Nanobody substitutions at the surface of VapC

A tryptophan on a helix is the landmark of this site on VapC, a bacterial endonuclease that cleaves initiator tRNA. All structures here are computed, and the effect of each substitution is inferred from a model's rating of the interface rather than measured.

Target sequence: MISALIDTHAFVWFLTDDPQLSSPAHAFIYDHWRQGNLLAVSAISIVEIVYLEEKGRIPSGFVSSVVTLFSEHWQFPFVLVPLDMSILQILPQIPRTSVPDMPDRIIVATAKALDVPLVTKDQNIHQSGLVPVIW

Starting nanobody: QVQLVESGGGLVQAGGSLRLSCAASGFTENIFAMHWYRQAPGKEREWVAAIFTKGDITHYADSVKGRFTISRDNAKNTVYLQMNSLKPEDTAVYYCNVFLLGGGSDGGNYWGQGTQVTVSS

Backbone model:
Amino acid sequence: MISALIDTHAFVWFLTDDPQLSSPAHAFIYDHWRQGNLLAVSAISIVEIVYLEEKGRIPSGFVSSVVTLFSEHWQFPFVLVPLDMSILQILPQIPRTSVPDMPDRIIVATAKALDVPLVTKDQNIHQSGLVPVIW
Amino acid sequence: QVQLVESGGGLVQAGGSLRLSCAASGFTENIFAMHWYRQAPGKEREWVAAIFTKGDITHYADSVKGRFTISRDNAKNTVYLQMNSLKPEDTAVYYCNVFLLGGGSDGGNYWGQGTQVTVSS
């Protein structure tokens, strides 16, 4: 069972032990991992990570490591969610006035399609009421 | 220079125990996970157990669950595999693996040379 969708920054901060990840979000992810629950990451987050690495915002080699994490048969609790028609049909319901960035709109639409909360720091998403949020 | 040195392998009778160690040196901060794999002659390398540095979360292959315990010593940068109730089918070369985020060209994986475990009936 997928318990939540994790946005791009929360995912990177979790992997790197970055203190910008809130204590409640960290505890949520950790507790679900220990319980054997699955956590989702959108494929668009991998695209964002590629761009972050190319711009020098994260260390060289990070994309390769993340691809390996999803490719291995380890009991890694994150599942990659592709962008499919079920998500695309929901995307128009995510207003650009509330969620202006395309990757964020896709992430919110994905959380809505899965009917799960979104782990995100983004205050616009929090205030939007579009999906339940964790932070 | 990253180095992984396994030890603790040997010959043991079925039902016996062995403890494998893997000393890791030359690693920076960013070790994400440490693993044990094994490879029996003529078979593909098989994942056995993982310990993730976040909270020392552990996972095991079904074939070893309840019999093997992975642990680590943060101060010594060493991972262990306690193997109890050993069976002849556990006979293999056991490999230590360290996974780094942002590691080298091998996708972040680093491998030891392996240690032989032989379980006689």

Numbering runs sequentially along each chain, without an antibody scheme. The tryptophan is the target's Trp33, which meets the binder's CDR2 loop. The binder's CDR1 lies against the target's Leu15 and Phe76, while CDR3 follows the helix carrying Ser65, Thr68 and Leu69. Each mutant is built on the best design so far and compared with it.

Mutant 1. F99L replaces a CDR3 ring that packs against the target's Ser65, Thr68, Leu69 and Trp74. The modelled interface deteriorates, so Phe99 stays. Leucine reaches only Thr68 and Leu69, which suggests that a broad, flat ring covers this surface better than a branched chain.

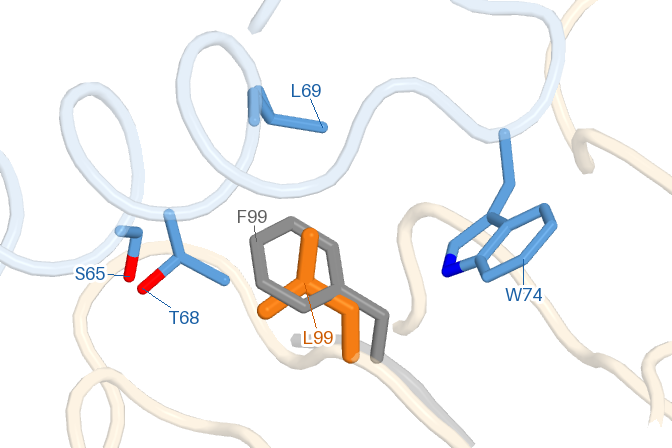
F99L beside the target's Ser65, Thr68, Leu69 and Trp74, with the old side chain gray, the new one orange and target residues blue. The close-ups each come from a single predicted structure, whose polar contacts are dashed; the text follows the consensus of the predictions, so the two can differ.

Mutant 2. G103N adds a side chain where CDR3 only grazes the target's Gly61 and Ser65. Predicted binding is essentially unchanged, and the substitution is not kept. The binder's neighboring Gly104 gains a backbone hydrogen bond with the target's Ser60, but Leu100 and Gly107 lose theirs, perhaps an even exchange.

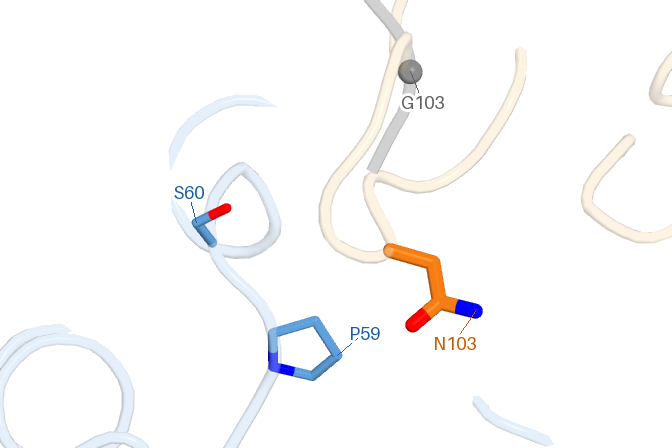
G103N near the target's Pro59 and Ser60, with the old binder laid onto the new pose.

Mutant 3. F99I and G103S together change the ring lying on the target's Ser65, Thr68, Leu69 and Trp74, and the glycine near its Gly61. The pair scores below the best design so far and is dropped. Both new side chains make only glancing contact. Losing the ring is the likelier cause, given mutant 1, though neither substitution is isolated.

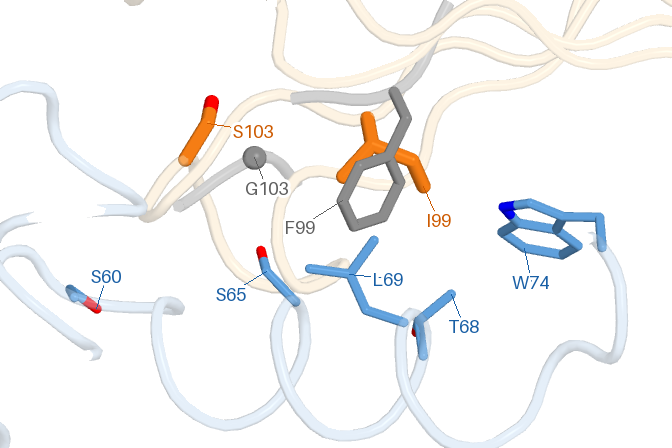
F99I and G103S with the target's Ser60, Ser65, Thr68, Leu69 and Trp74.

Mutant 4. L101F enlarges a CDR3 residue resting on the target's Leu15 and Phe62. Predicted binding is stronger, and this becomes the best design so far. Phe101 keeps both partners and adds Ser65, Val66 and Leu69, probably filling a hydrophobic patch between helices more completely. The binder's Asn30 also gains a hydrogen bond to the backbone of the target's Thr16.

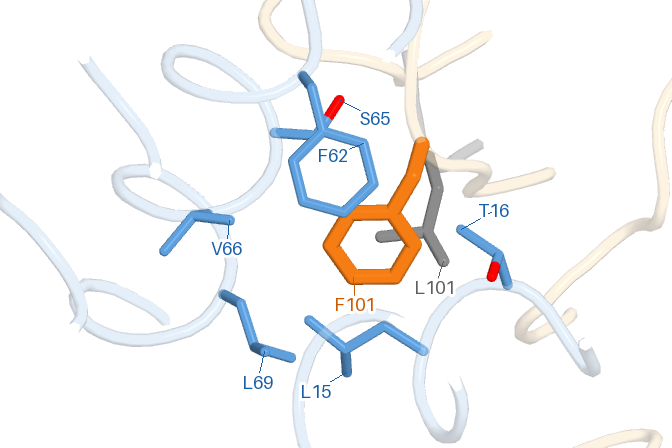
L101F among the target's Leu15, Thr16, Phe62, Ser65, Val66 and Leu69.

Mutant 5. F52I replaces a CDR2 ring touching the target's Trp33 and Phe76, while F99V replaces the ring on its Ser65, Thr68, Leu69 and Trp74. The result is a predicted loss, and neither is retained. Ile52 trades Phe76 for Trp74, and Val99 holds only Ser65 and Leu69. Smaller side chains may cover too little, but their effects cannot be separated.

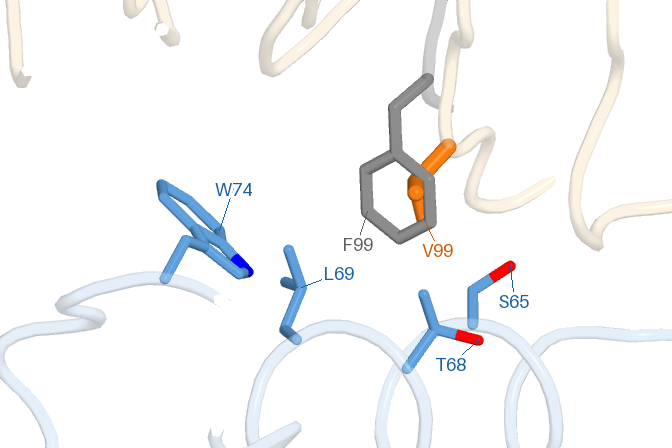
F99V beside the target's Ser65, Thr68, Leu69 and Trp74.

Mutant 6. N30T changes the CDR1 asparagine bonded to the target's Thr16 backbone, and G55V changes a CDR2 glycine whose backbone bonds to the target's Arg34. By the model, this mutant is far less likely to bind, and it is discarded. Thr30 loses the hydrogen bond, while Val55 packs and bonds with the target's Tyr30. Extra bulk may displace CDR2, although either substitution could be responsible.

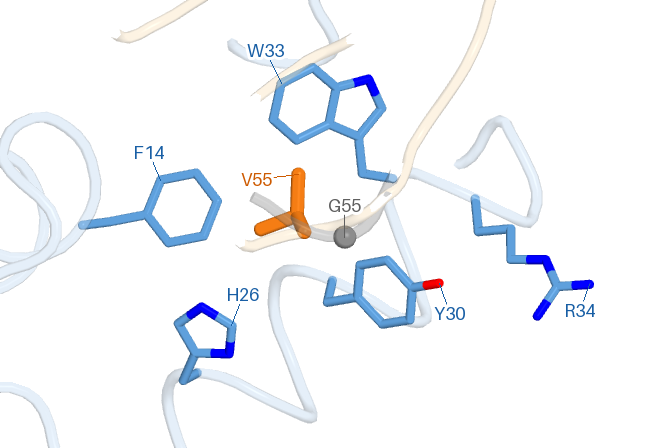
G55V near the target's Phe14, His26, Tyr30, Trp33 and Arg34.

Mutant 7. F32Y adds a hydroxyl to the CDR1 ring packed against the target's Phe14, Leu15 and Phe76. The modelled interface deteriorates sharply, so Phe32 remains. Tyr32 leaves Phe14 and Leu15, touching Leu69 and Phe76 instead. Burying a hydroxyl without a hydrogen-bond partner is costly, which may explain the shift.

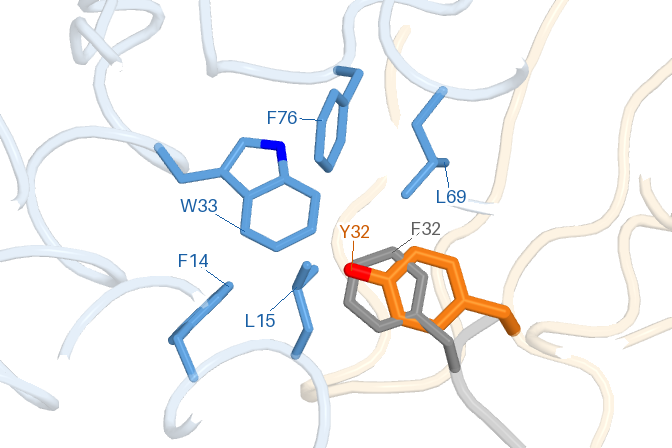
F32Y among the target's Phe14, Leu15, Trp33, Leu69 and Phe76.

Mutant 8. F52Y adds a hydroxyl to the ring on the target's Trp33 and Phe76, and N109K lengthens a CDR3 residue that brushes its Thr68 and Trp74. The modelled interface improves, and both are carried forward. Tyr52 keeps its packing and hydrogen-bonds to the target's Gln75, while Lys109 forms a salt bridge with its Glu72. The binder's Asp56 also pairs with the target's Arg34. These polar contacts plausibly help, but neither substitution can take sole credit.

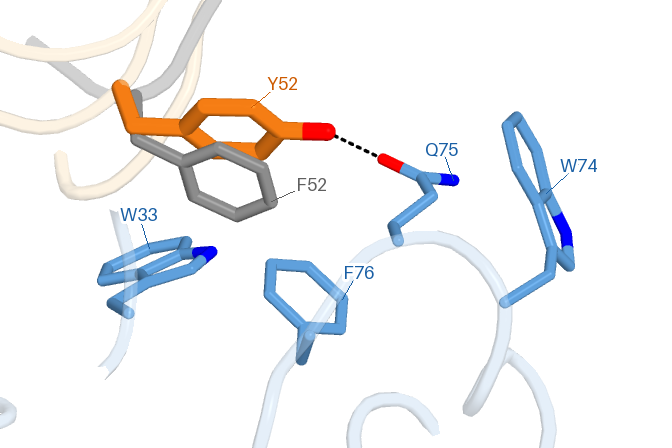
F52Y with the target's Trp33, Trp74, Gln75 and Phe76.

Mutant 9. Y52G removes the side chain contacting the target's Trp33, Gln75 and Phe76, while G108L adds one in CDR3 close to its Ser65. Predicted binding is far weaker, and both are set aside. The model cannot place this binder reliably, so there are no new contacts to interpret. Losing the ring is a plausible cause, though the leucine may contribute.

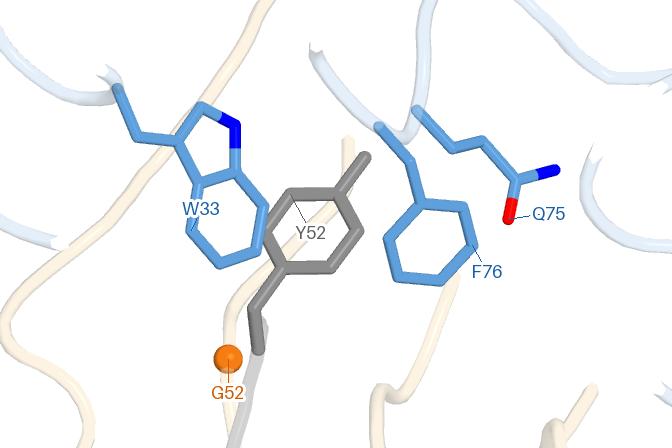
Y52G with the target's Trp33, Gln75 and Phe76.

Mutant 10. G55Y puts a ring at a CDR2 position that now has no consistent target contact. It scores far below the best design so far, and glycine stays. Tyr55 packs against the target's His26, Tyr30 and Trp33, but the binder loses its Asp56 salt bridge and some CDR1 contacts. As with valine, the loop may accommodate a side chain only by disturbing other interactions.

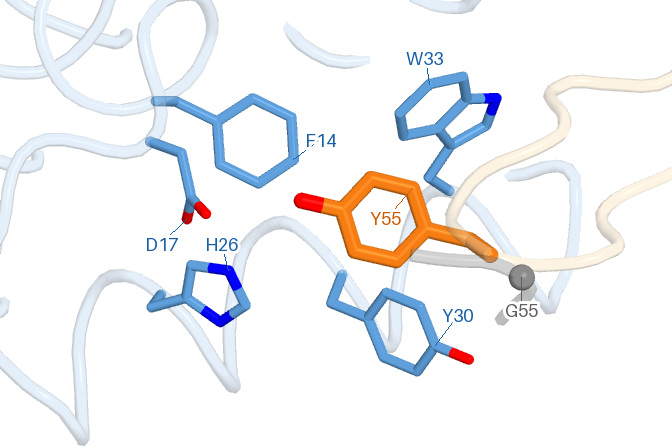
G55Y beside the target's Phe14, Asp17, His26, Tyr30 and Trp33.

Mutant 11. Y52S shrinks the residue touching the target's Trp33, Gln75 and Phe76 while keeping a hydroxyl. A large predicted loss follows, so tyrosine is retained. No dependable binding arrangement emerges. This lone substitution suggests that a hydroxyl cannot stand in for the ring's bulk and reach.

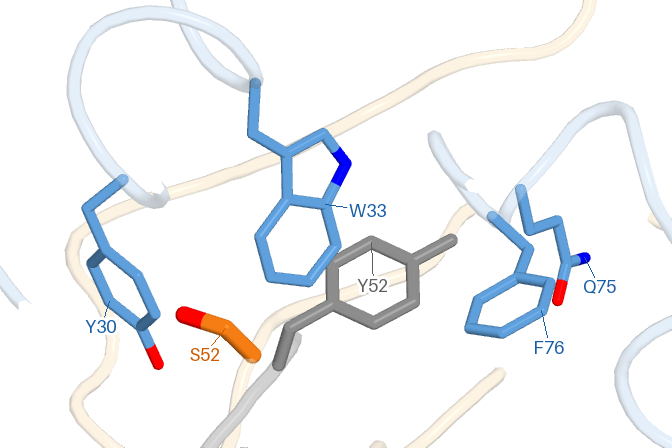
Y52S with the target's Tyr30, Trp33, Gln75 and Phe76.

Mutant 12. N30P replaces the binder's asparagine that bonds to the target's Thr16 backbone. The modelled interface holds steady, and proline is not adopted. Pro30 packs against the target's Thr16 and Asp17, possibly making up for the missing bond. That bond therefore looks dispensable, and its loss alone is unlikely to explain mutant 6.

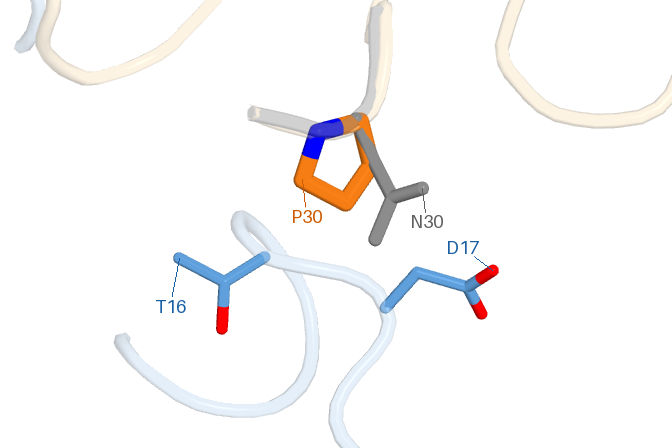
N30P beside the target's Thr16 and Asp17.

Mutant 13. A33T alters a CDR1 alanine with no regular target contact. This mutant is more likely to bind, by the model, and becomes the best design so far. Thr33 only skims the target's Phe76, too little to explain the result. The effect may be indirect: the binder's Tyr52 leaves Phe76, packs against the target's Phe14 and Tyr30 as well as Trp33, and hydrogen-bonds to its His26.

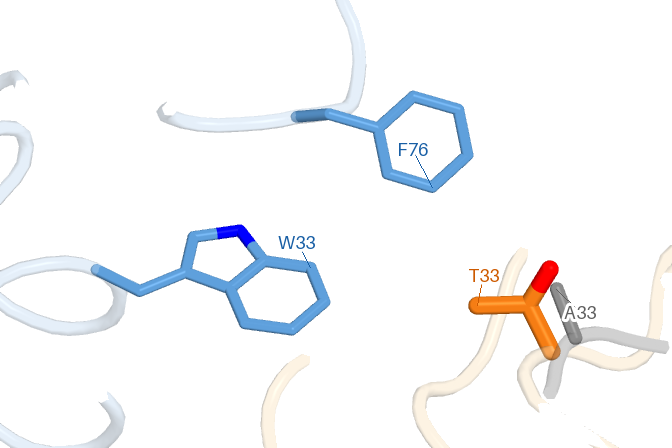
A33T near the target's Trp33 and Phe76.

Mutant 14. H59F changes a CDR2 histidine lightly touching the target's Trp33 and Gln75, and F101D changes the ring on its Leu15, Phe62, Ser65, Val66 and Leu69. Predicted binding is much weaker, and neither is kept. The model finds no convincing placement. A charge on that hydrophobic patch would be costly to strip of water, though H59F is not tested separately.

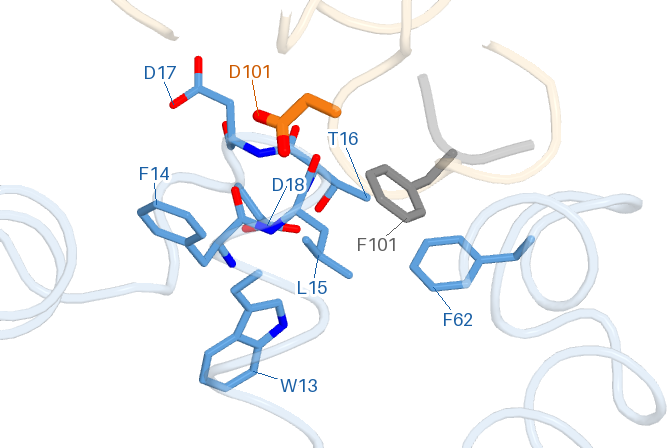
F101D laid onto the earlier design's pose, near the target's Phe14, Leu15, Asp17 and Phe62.

Mutant 15. Y52F removes the hydroxyl bonded to the target's His26, while F101L shrinks the residue spanning the patch from its Leu15 to Leu69. The modelled interface deteriorates greatly, and the pair is dropped. Phe52 returns to the target's Trp33 and Phe76, and Leu101 reaches only Leu15 and Phe62. Both lose contacts, so either could account for the decline.

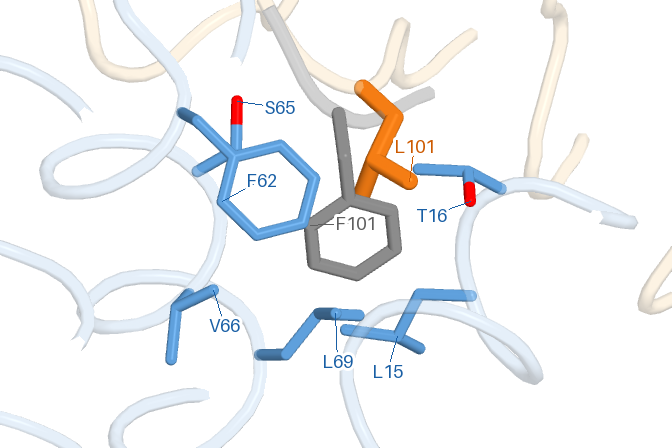
F101L with the target's Leu15, Thr16, Phe62, Ser65, Val66 and Leu69.

Mutant 16. Y52D replaces the ring among the target's Phe14, His26, Tyr30 and Trp33, and G107L changes a CDR3 glycine whose backbone bonds to its Thr68. The predicted loss is large, and neither is carried forward. Asp52 bonds to Tyr30 and still touches Trp33 but misses Phe14 and His26, while Leu107 packs on Thr68 without the bond. A small, charged residue probably suits the aromatic cluster poorly, though the leucine may share the cost.

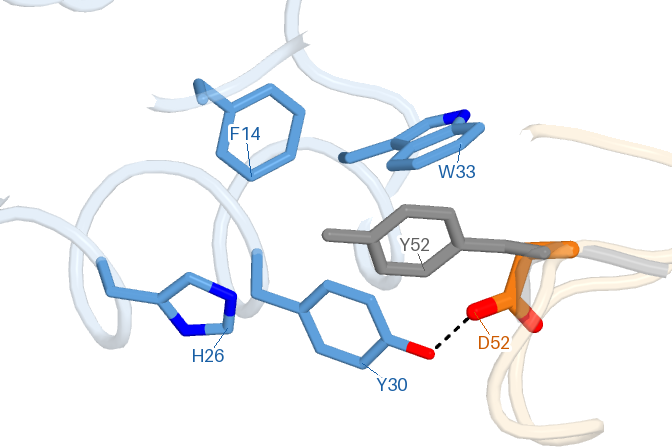
Y52D among the target's Phe14, His26, Tyr30 and Trp33.

Mutant 17. G102A adds a methyl to a CDR3 glycine whose backbone bonds to the target's Ser65. The mutant scores about level with the best design so far, which stays in place. Ala102 gives up that bond and packs against the target's Pro59, apparently a comparable interaction.

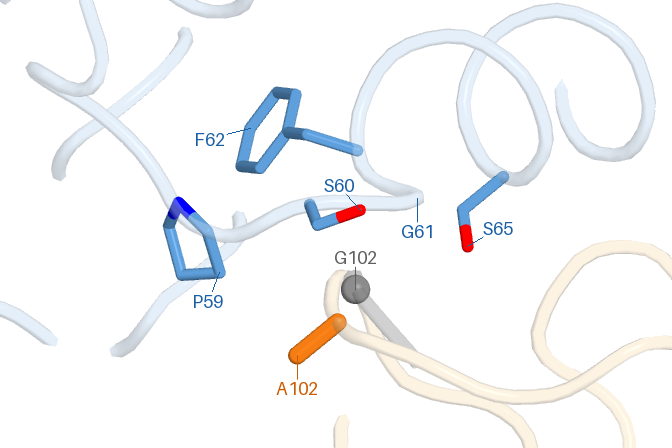
G102A near the target's Pro59, Ser60, Gly61, Phe62 and Ser65.

Mutant 18. F101L alone replaces the ring contacting the target's Leu15, Phe62, Ser65, Val66 and Leu69. Predicted binding is far weaker, so Phe101 stays. Leucine loses Ser65 and Val66, and the binder's Asn30 and Tyr52 lose hydrogen bonds, suggesting that the ring also steadies the other loops. This substitution could explain mutant 15 by itself, leaving the value of Tyr52's hydroxyl unresolved.

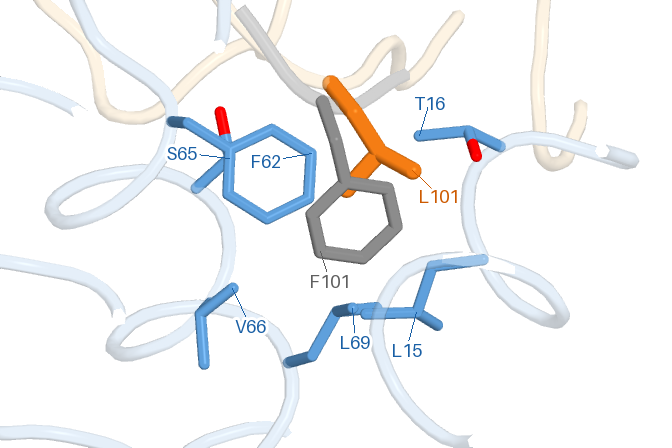
F101L beside the target's Leu15, Thr16, Phe62, Ser65, Val66 and Leu69.

The best design overall is mutant 13, which carries A33T, F52Y, L101F and N109K. Its predicted binding is far stronger than the starting nanobody's, and its interface is modelled with confidence.

Final nanobody: QVQLVESGGGLVQAGGSLRLSCAASGFTENIFTMHWYRQAPGKEREWVAAIYTKGDITHYADSVKGRFTISRDNAKNTVYLQMNSLKPEDTAVYYCNVFLFGGGSDGGKYWGQGTQVTVSS

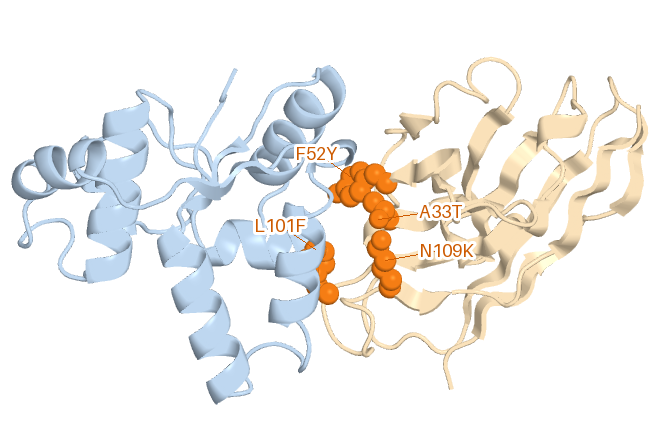
The final complex, with the target pale blue, the binder pale orange and side chains that differ from the start as orange spheres.

The predictions favor a binder built around aromatic rings. Phe101 covers the target's Leu15, Phe62, Val66 and Leu69, Phe99 lies along its Ser65, Thr68 and Leu69, and Phe32 meets its Phe14, Leu15, Trp33 and Phe76. Tyr52 sits among the target's Phe14, Tyr30 and Trp33, with its hydroxyl reaching His26. Threonine is favored at binder position 33, perhaps for its influence on that tyrosine.

Around this core, the binder's Lys54, Asp56 and Lys109 pair with the target's Asp17, Arg34 and Glu72, although none is tested alone. Binder positions 30, 102 and 103 tolerate some substitutions without a predicted gain. The predictions argue against smaller side chains at binder positions 52, 99 and 101, a hydroxyl at 32, bulk in place of Gly55, and probably a charge on either the aromatic cluster or the hydrophobic patch.